# Minibinder edits at a helical face of Lactobacillus 6-carboxy-5,6,7,8-tetrahydropterin synthase

The binder covers a largely helical surface of Lactobacillus 6-carboxy-5,6,7,8-tetrahydropterin synthase, where nonpolar side chains lie among asparagines and charged residues, with strands and loops alongside. The 92-residue minibinder meets it with two helices and their connecting loop.

Target sequence: MEKGRGSYKIISFLNAFTTFRMGNHIGSRNANTFEITCYIQTTKNFVTFSELEDAVNNVVRSLTDKDLNMLPKFANKDFSVEILTEYLAVMINNELFVNGNRLVKIEVAQSPTKIFCLDFE

Starting binder: SEEEDEEEIEELMYEIRLLKKKFVDKYPDDYSFKEFMSMFDQIEEVLDILQEGGVDGIDDAIDLVDEFMEDADPDFKAALKKVKKALKRYRR

The two are predicted to dock like this:
Amino acid sequence: MEKGRGSYKIISFLNAFTTFRMGNHIGSRNANTFEITCYIQTTKNFVTFSELEDAVNNVVRSLTDKDLNMLPKFANKDFSVEILTEYLAVMINNELFVNGNRLVKIEVAQSPTKIFCLDFE
Amino acid sequence: SEEEDEEEIEELMYEIRLLKKKFVDKYPDDYSFKEFMSMFDQIEEVLDILQEGGVDGIDDAIDLVDEFMEDADPDFKAALKKVKKALKRYRR
């Protein structure tokens, strides 16, 4: 990665539910708004923000209004923002990759002050 | 011509990117985060060889794909075989 190369920053919001489980007991179900920030680089001479937004939002919309604890990656586990961030990283990068774009960093905020970050550099 | 070779390499690289995308779309829950990131890195190495060497890099890319197939599970190995088949179609 060359120094000084710019990144595109895309921010999206995921509205989704989490449910605490204790064995077979269904605990509280919480509504969440996660702020997802993606830092993206391209190999192309030109890319639009719309192309990058579409890639990110295709993934975010697939999780919107779902209970995240029902996803296979979270089955039999308590919700963790780290697992969500890893899942988003794989799926968003997969959407970006086909067109020569690359996710270089992702941040997922549970709240404005509680943010998990993955940096792929 | 050099321009035709560059266009062929770009088409090949796009085909490889698409094969990788189709694999992840088919098996989104079957691999861990570290496994998927390793797969992304492997495909990027193949693409880097093509980007740097163009048509002359195709045999090296095939050798690298063969190396990756040695340790791949059956499903990813099948995807890598498709990548290898694409590489062979562009070999001179």

All structures and changes in binding described here are predictions, not measurements. Each design is compared with the parent, the best design up to that point, initially the starting binder. Edits are always in the binder, and target residues are identified as such.

## The connecting loop and its flanking helices

Design 1 carries Y31D/E44D. In the parent, Y31 makes a backbone hydrogen bond with target K73, and E44 rests on target F97. The design is predicted to fall far below the parent. No reliable bound arrangement emerges, so neither edit can be singled out.

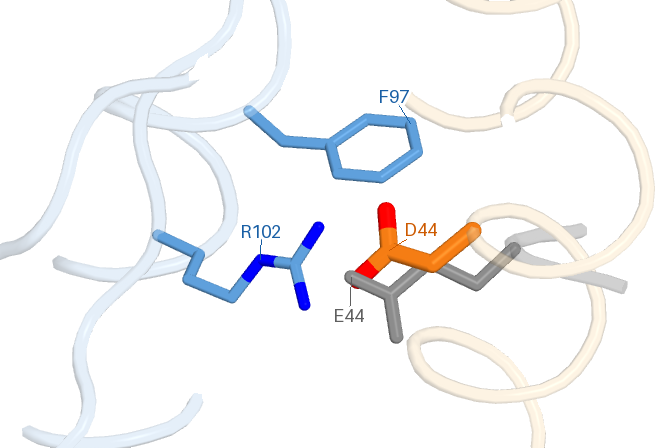
E44D near target F97 and R102, with the old side chain gray, the new one orange and target residues blue. These views use one predicted model apiece and draw its polar contacts as dashes; a bond that most other predictions lack is treated as absent in the text.

Design 2, K21L/V24L, alters helix 1, where K21 forms a salt bridge with target E95 and touches target N94 and V98, while V24 meets that same asparagine. The pair strongly disfavors binding in the model. The binder cannot be placed with confidence. Leucine cannot make the salt bridge, which may contribute, although V24L changes alongside it.

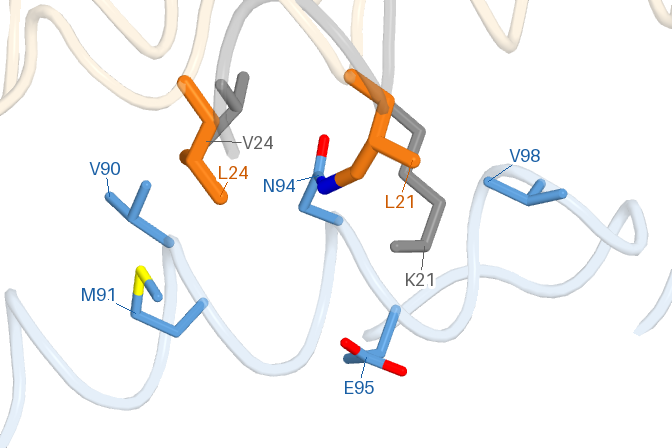
K21L/V24L beside target N94, E95 and V98.

Design 3, D29V, replaces a loop aspartate lying against target P72. It is expected to lower affinity. Valine touches both target P72 and K73, but a carboxylate may be better suited to an exposed loop near a lysine.

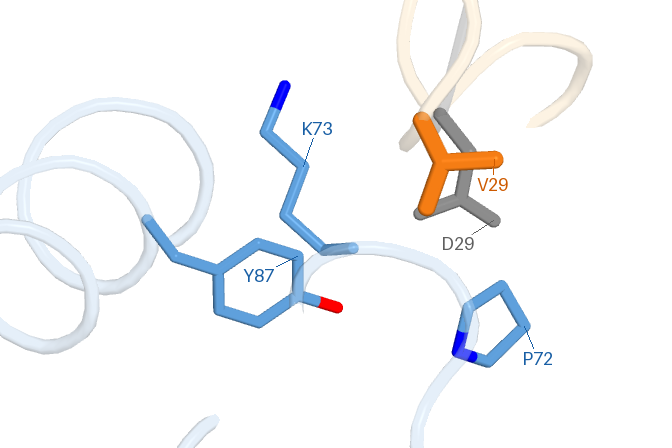
D29V beside target P72, K73 and Y87.

Design 4 combines S32W/M37Y. S32 only grazes target K73, and M37 contacts target F120. The computed verdict is unfavorable. W32 merely skims target K73 and K77. Y37 reaches target V90 and N93 as well as F120, while binder F33 loses its contact with that valine. One ring may crowd the other, though the two edits are not separated.

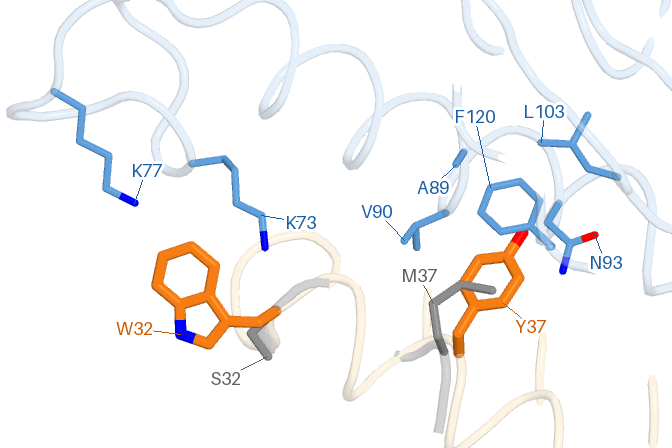
S32W/M37Y with target K73, K77, V90, N93 and F120.

Design 5, E44L, changes the helix 2 glutamate beside target F97. It is predicted to perform like the parent, which is retained. Leucine contacts the same ring, suggesting that this position does not require a charge.

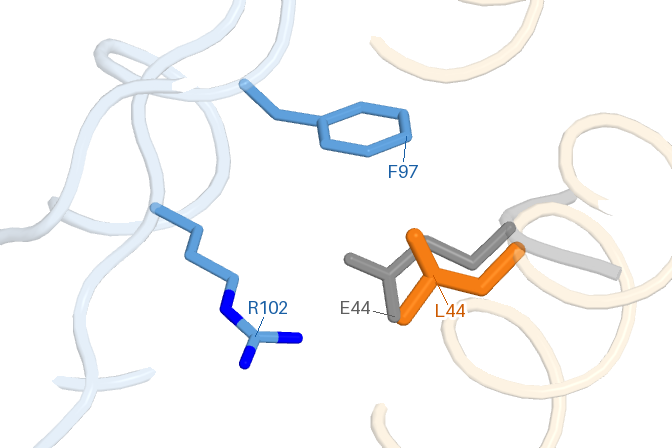
E44L near target F97 and R102.

Design 6, P28M, replaces the loop proline that touches target M91. The edit disfavors predicted binding. Methionine keeps that contact, adds target Y87 and V90, and makes a backbone hydrogen bond with target K73. These gains do not explain the result; proline's restraint on the loop may matter more.

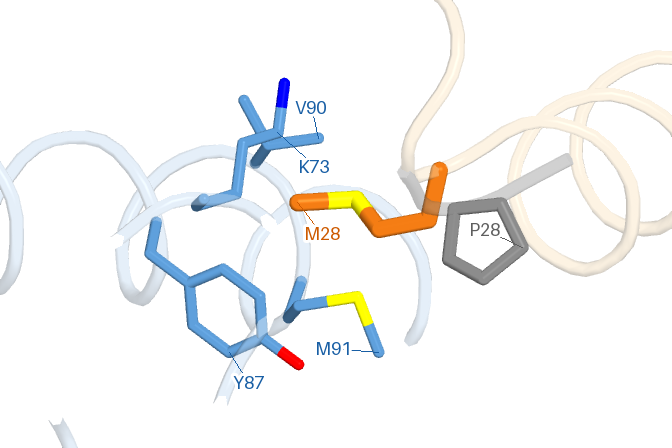
P28M among target K73, Y87, V90 and M91.

## The helical faces between target F97 and F120

Design 7, K20E, reverses the charge of a helix 1 residue lying on target F97. It is expected to raise affinity and becomes the parent. E20 still lies on the ring, while binder F33 gains target A89 and binder E44 leaves target F97. These small shifts offer no clear explanation, although removing one positive charge from the cluster of binder R17, K20 and K21 could help.

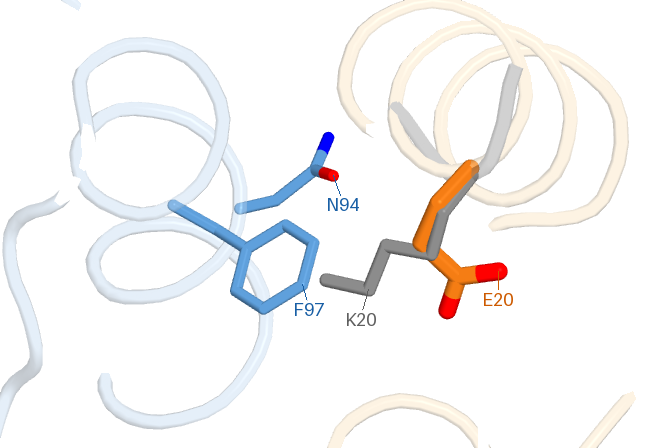
K20E beside target N94 and F97.

Design 8, F33S, removes a helix 2 ring that sits against target E86, A89, L118 and F120. The modelled effect on binding is unfavorable. Serine hydrogen-bonds to target E86 and still touches F120, but loses A89 and L118. Polar bonds apparently do not compensate for uncovering this nonpolar patch.

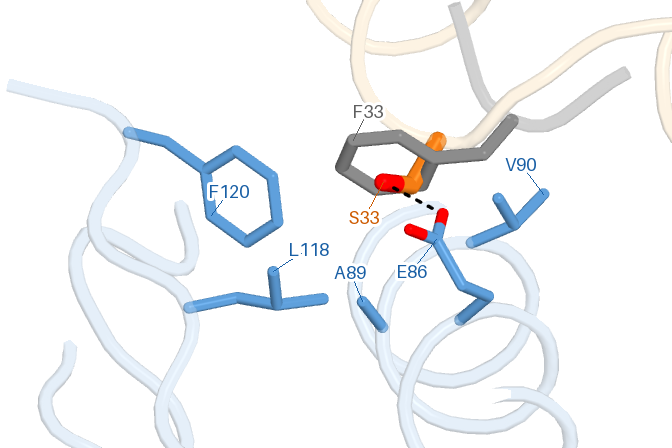
F33S with target E86, A89, L118 and F120.

Design 9, M37F, replaces the methionine contacting target F120. It is predicted to match the parent and is not adopted. F37 spreads across target A89, V90, N93, R102 and F120, and binder D41 gains a salt bridge with target R102. Binder F33 gives up target A89, however, so the packing may be partly redistributed rather than added.

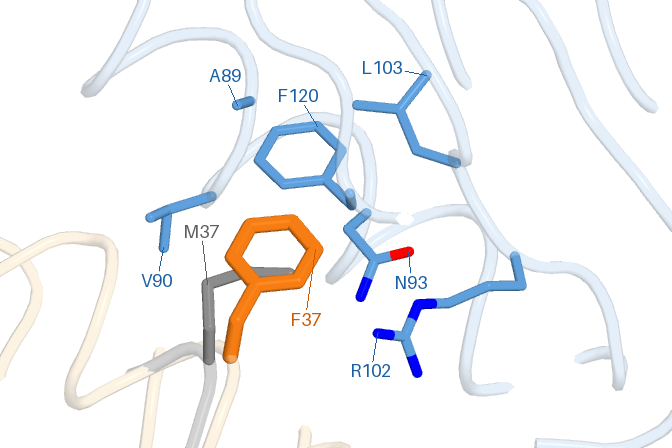
M37F among target A89, V90, N93, R102 and F120.

Design 10 pairs S32T/M37F, at the serine skirting target K73 and the methionine on target F120. The combination is computed to be binding-neutral, and the parent stays. F37 packs much as before, and T32 scarcely reaches target K73, consistent with a peripheral role for position 32.

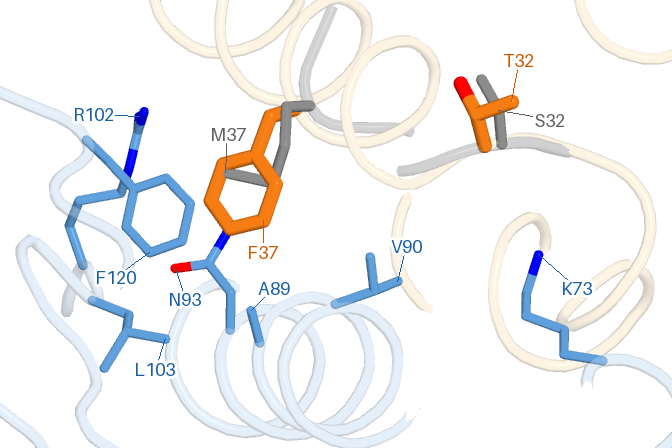
S32T/M37F with target K73, A89, V90, N93 and F120.

Design 11, F33S/F40W, changes two helix 2 rings. F33 covers the patch around target L118 and F120, and F40 meets target N93, N94 and F97. The pair is expected to lower affinity sharply. No dependable complex is obtained. F33S is already unfavorable alone, but the role of F40W in the larger drop cannot be read from contacts.

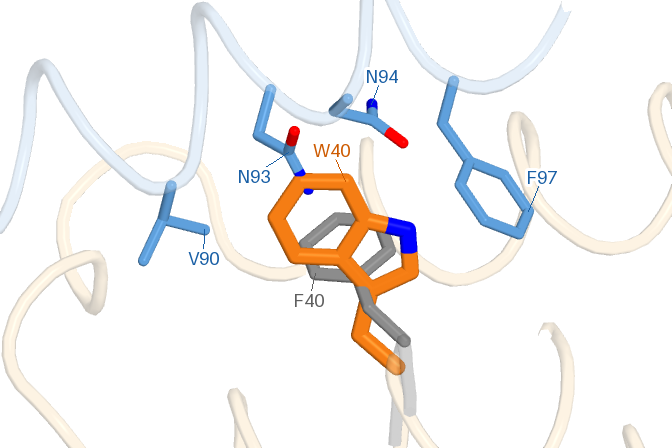
F40W near target V90, N93, N94 and F97, with the variant laid onto the earlier design's pose.

## Along helix 2 and across to helix 1

Design 12, G53N, alters a helix 2 glycine with no persistent target contact. The predicted verdict is neutral, and the edit is not kept. Asparagine likewise stays clear of the target, which probably accounts for the indifference.

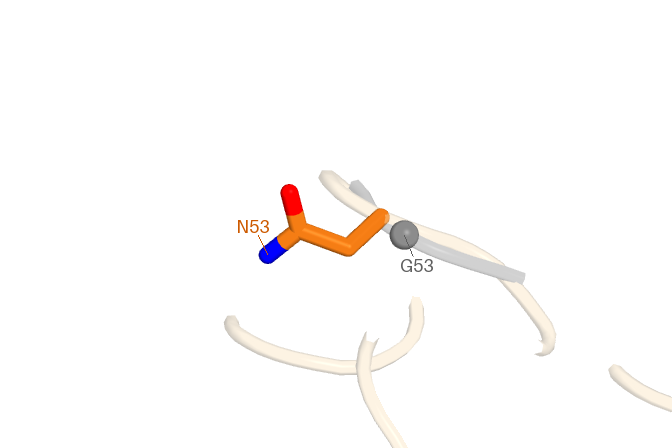
G53N, with no target residue close enough to be drawn.

Design 13 carries F40Y/I43M. F40 lies on target N93, N94 and F97, and I43 also contacts that phenylalanine. The design underperforms the parent in the prediction. Y40 hydrogen-bonds to target N94 and keeps F97 but loses N93, while M43 only brushes target F97. Looser packing may outweigh the new bonds, with either edit potentially responsible.

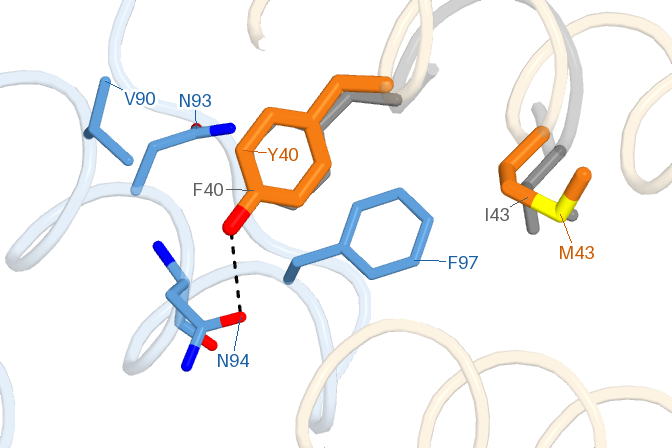
F40Y/I43M near target N93, N94 and F97.

Design 14, R17E, replaces an arginine that hydrogen-bonds to the backbone of target F97 and lies against target F97 and V98. The edit disfavors modelled binding. Glutamate retains the packing and forms a salt bridge with target R102, but the backbone bond disappears. Arginine can donate a hydrogen bond to a backbone carbonyl and glutamate cannot, which plausibly explains the difference.

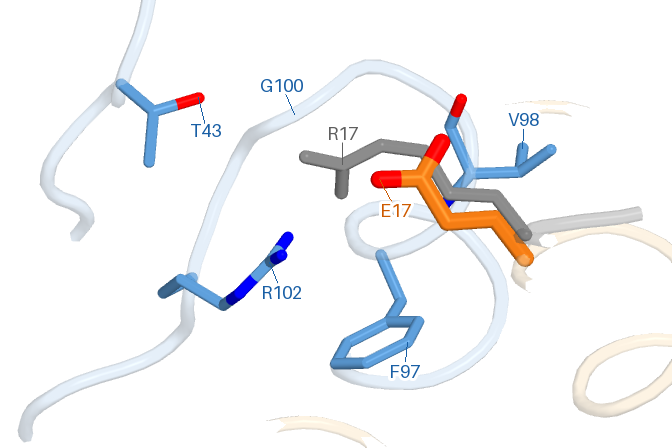
R17E with target F97, V98, G100 and R102.

Design 15 combines L18G/F36V, at residues resting on target V98 and V90, respectively. It is expected to weaken binding. G18 hardly reaches target V98, which binder Y14 also loses, while V36 still touches target V90. Both edits remove nonpolar bulk, and glycine may also destabilize helix 1; their shares are unresolved.

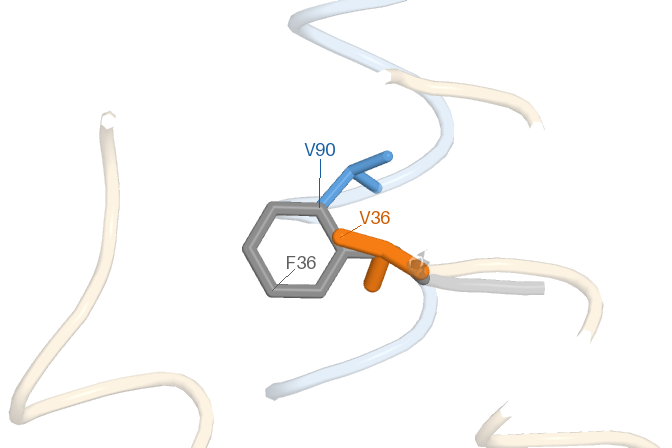
F36V beside target V90.

Design 16, R17A/F40I, changes the arginine bonded to the backbone of target F97 and the ring over target N93, N94 and F97. The computed verdict is strongly unfavorable. A17 touches target F97 and V98 without the hydrogen bond, and I40 has no lasting target contact. Binder D25 also loses its bond to target N94, while binder Y27 comes against target K73, Y87 and V90. Weakening an anchor on each helix probably lets the binder shift.

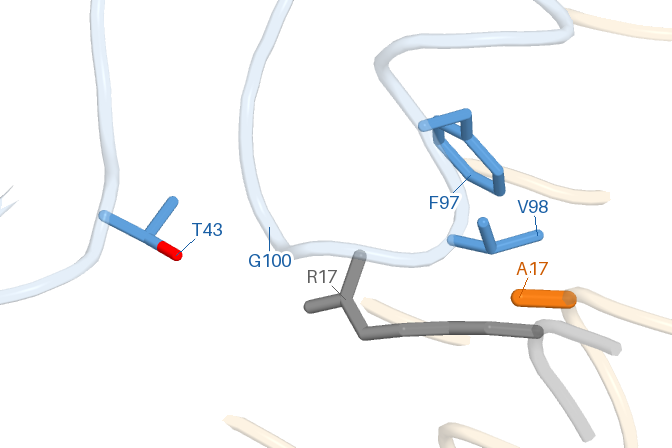
R17A near target F97, V98 and G100.

Design 17 carries M37F/F40W. M37 contacts target F120, and F40 contacts target N93, N94 and F97. The design is predicted to outperform the parent, and both edits are kept. F37 covers target A89, V90, N93 and F120. W40 preserves the old ring's contacts and adds target V90, and binder D41 pairs with target R102. Since M37F alone is neutral, the larger indole probably supplies the gain in this setting. Given design 11, it may depend on having F33, F37 or both nearby.

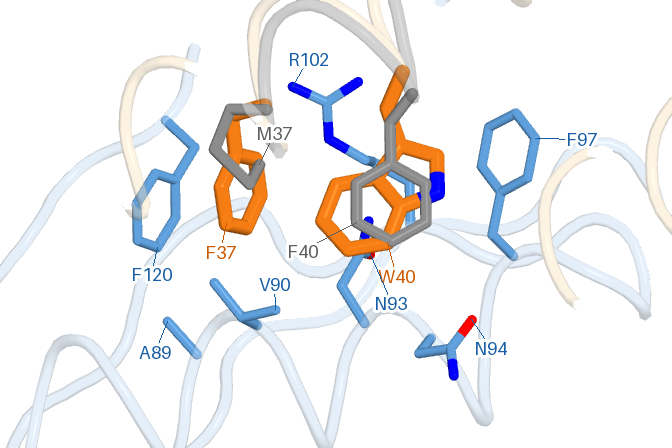
M37F/F40W with target A89, V90, N93, N94, F97 and F120.

## The whole interface

The best design overall is design 17, which carries K20E/M37F/F40W. It is predicted to bind far better than the starting binder, with a confidently modelled interface.

Final binder: SEEEDEEEIEELMYEIRLLEKKFVDKYPDDYSFKEFFSMWDQIEEVLDILQEGGVDGIDDAIDLVDEFMEDADPDFKAALKKVKKALKRYRR

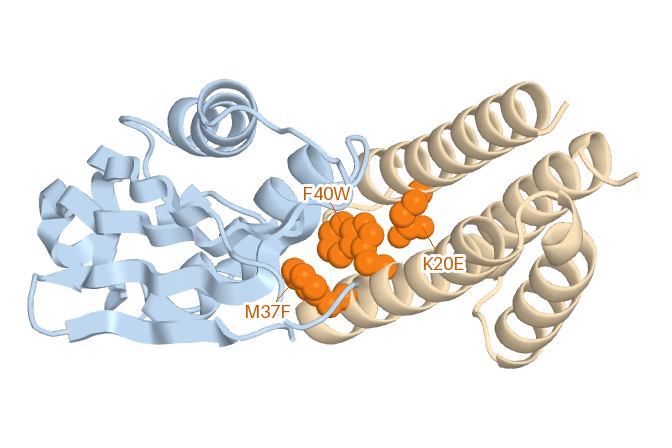
The final complex, with the target pale blue, the binder pale orange and side chains that differ from the start as orange spheres.

The predictions favor an aromatic face on binder helix 2: F33 on target L118 and F120, and F37 with W40 spanning target A89, V90, N93, N94 and F97. Nonpolar binder residues L18, F36, I43 and L47 complete the packing on target V98, V90 and F97.

Around this core, the favored design has binder R17 donating to the backbone of target F97, binder K21 paired with target E95, binder D25 bonded to target N94, and binder D41 and E44 facing target R102. Glutamate is preferred to lysine at binder position 20, and the loop fares best with P28 and D29 retained. Conservative change at position 32, leucine at 44 and asparagine at 53 appear tolerated.

The predictions argue against shrinking the large nonpolar side chains, giving up the R17 backbone bond, or trading aromatic packing for hydrogen bonds. Additional contacts alone do not reliably improve predicted binding to this surface.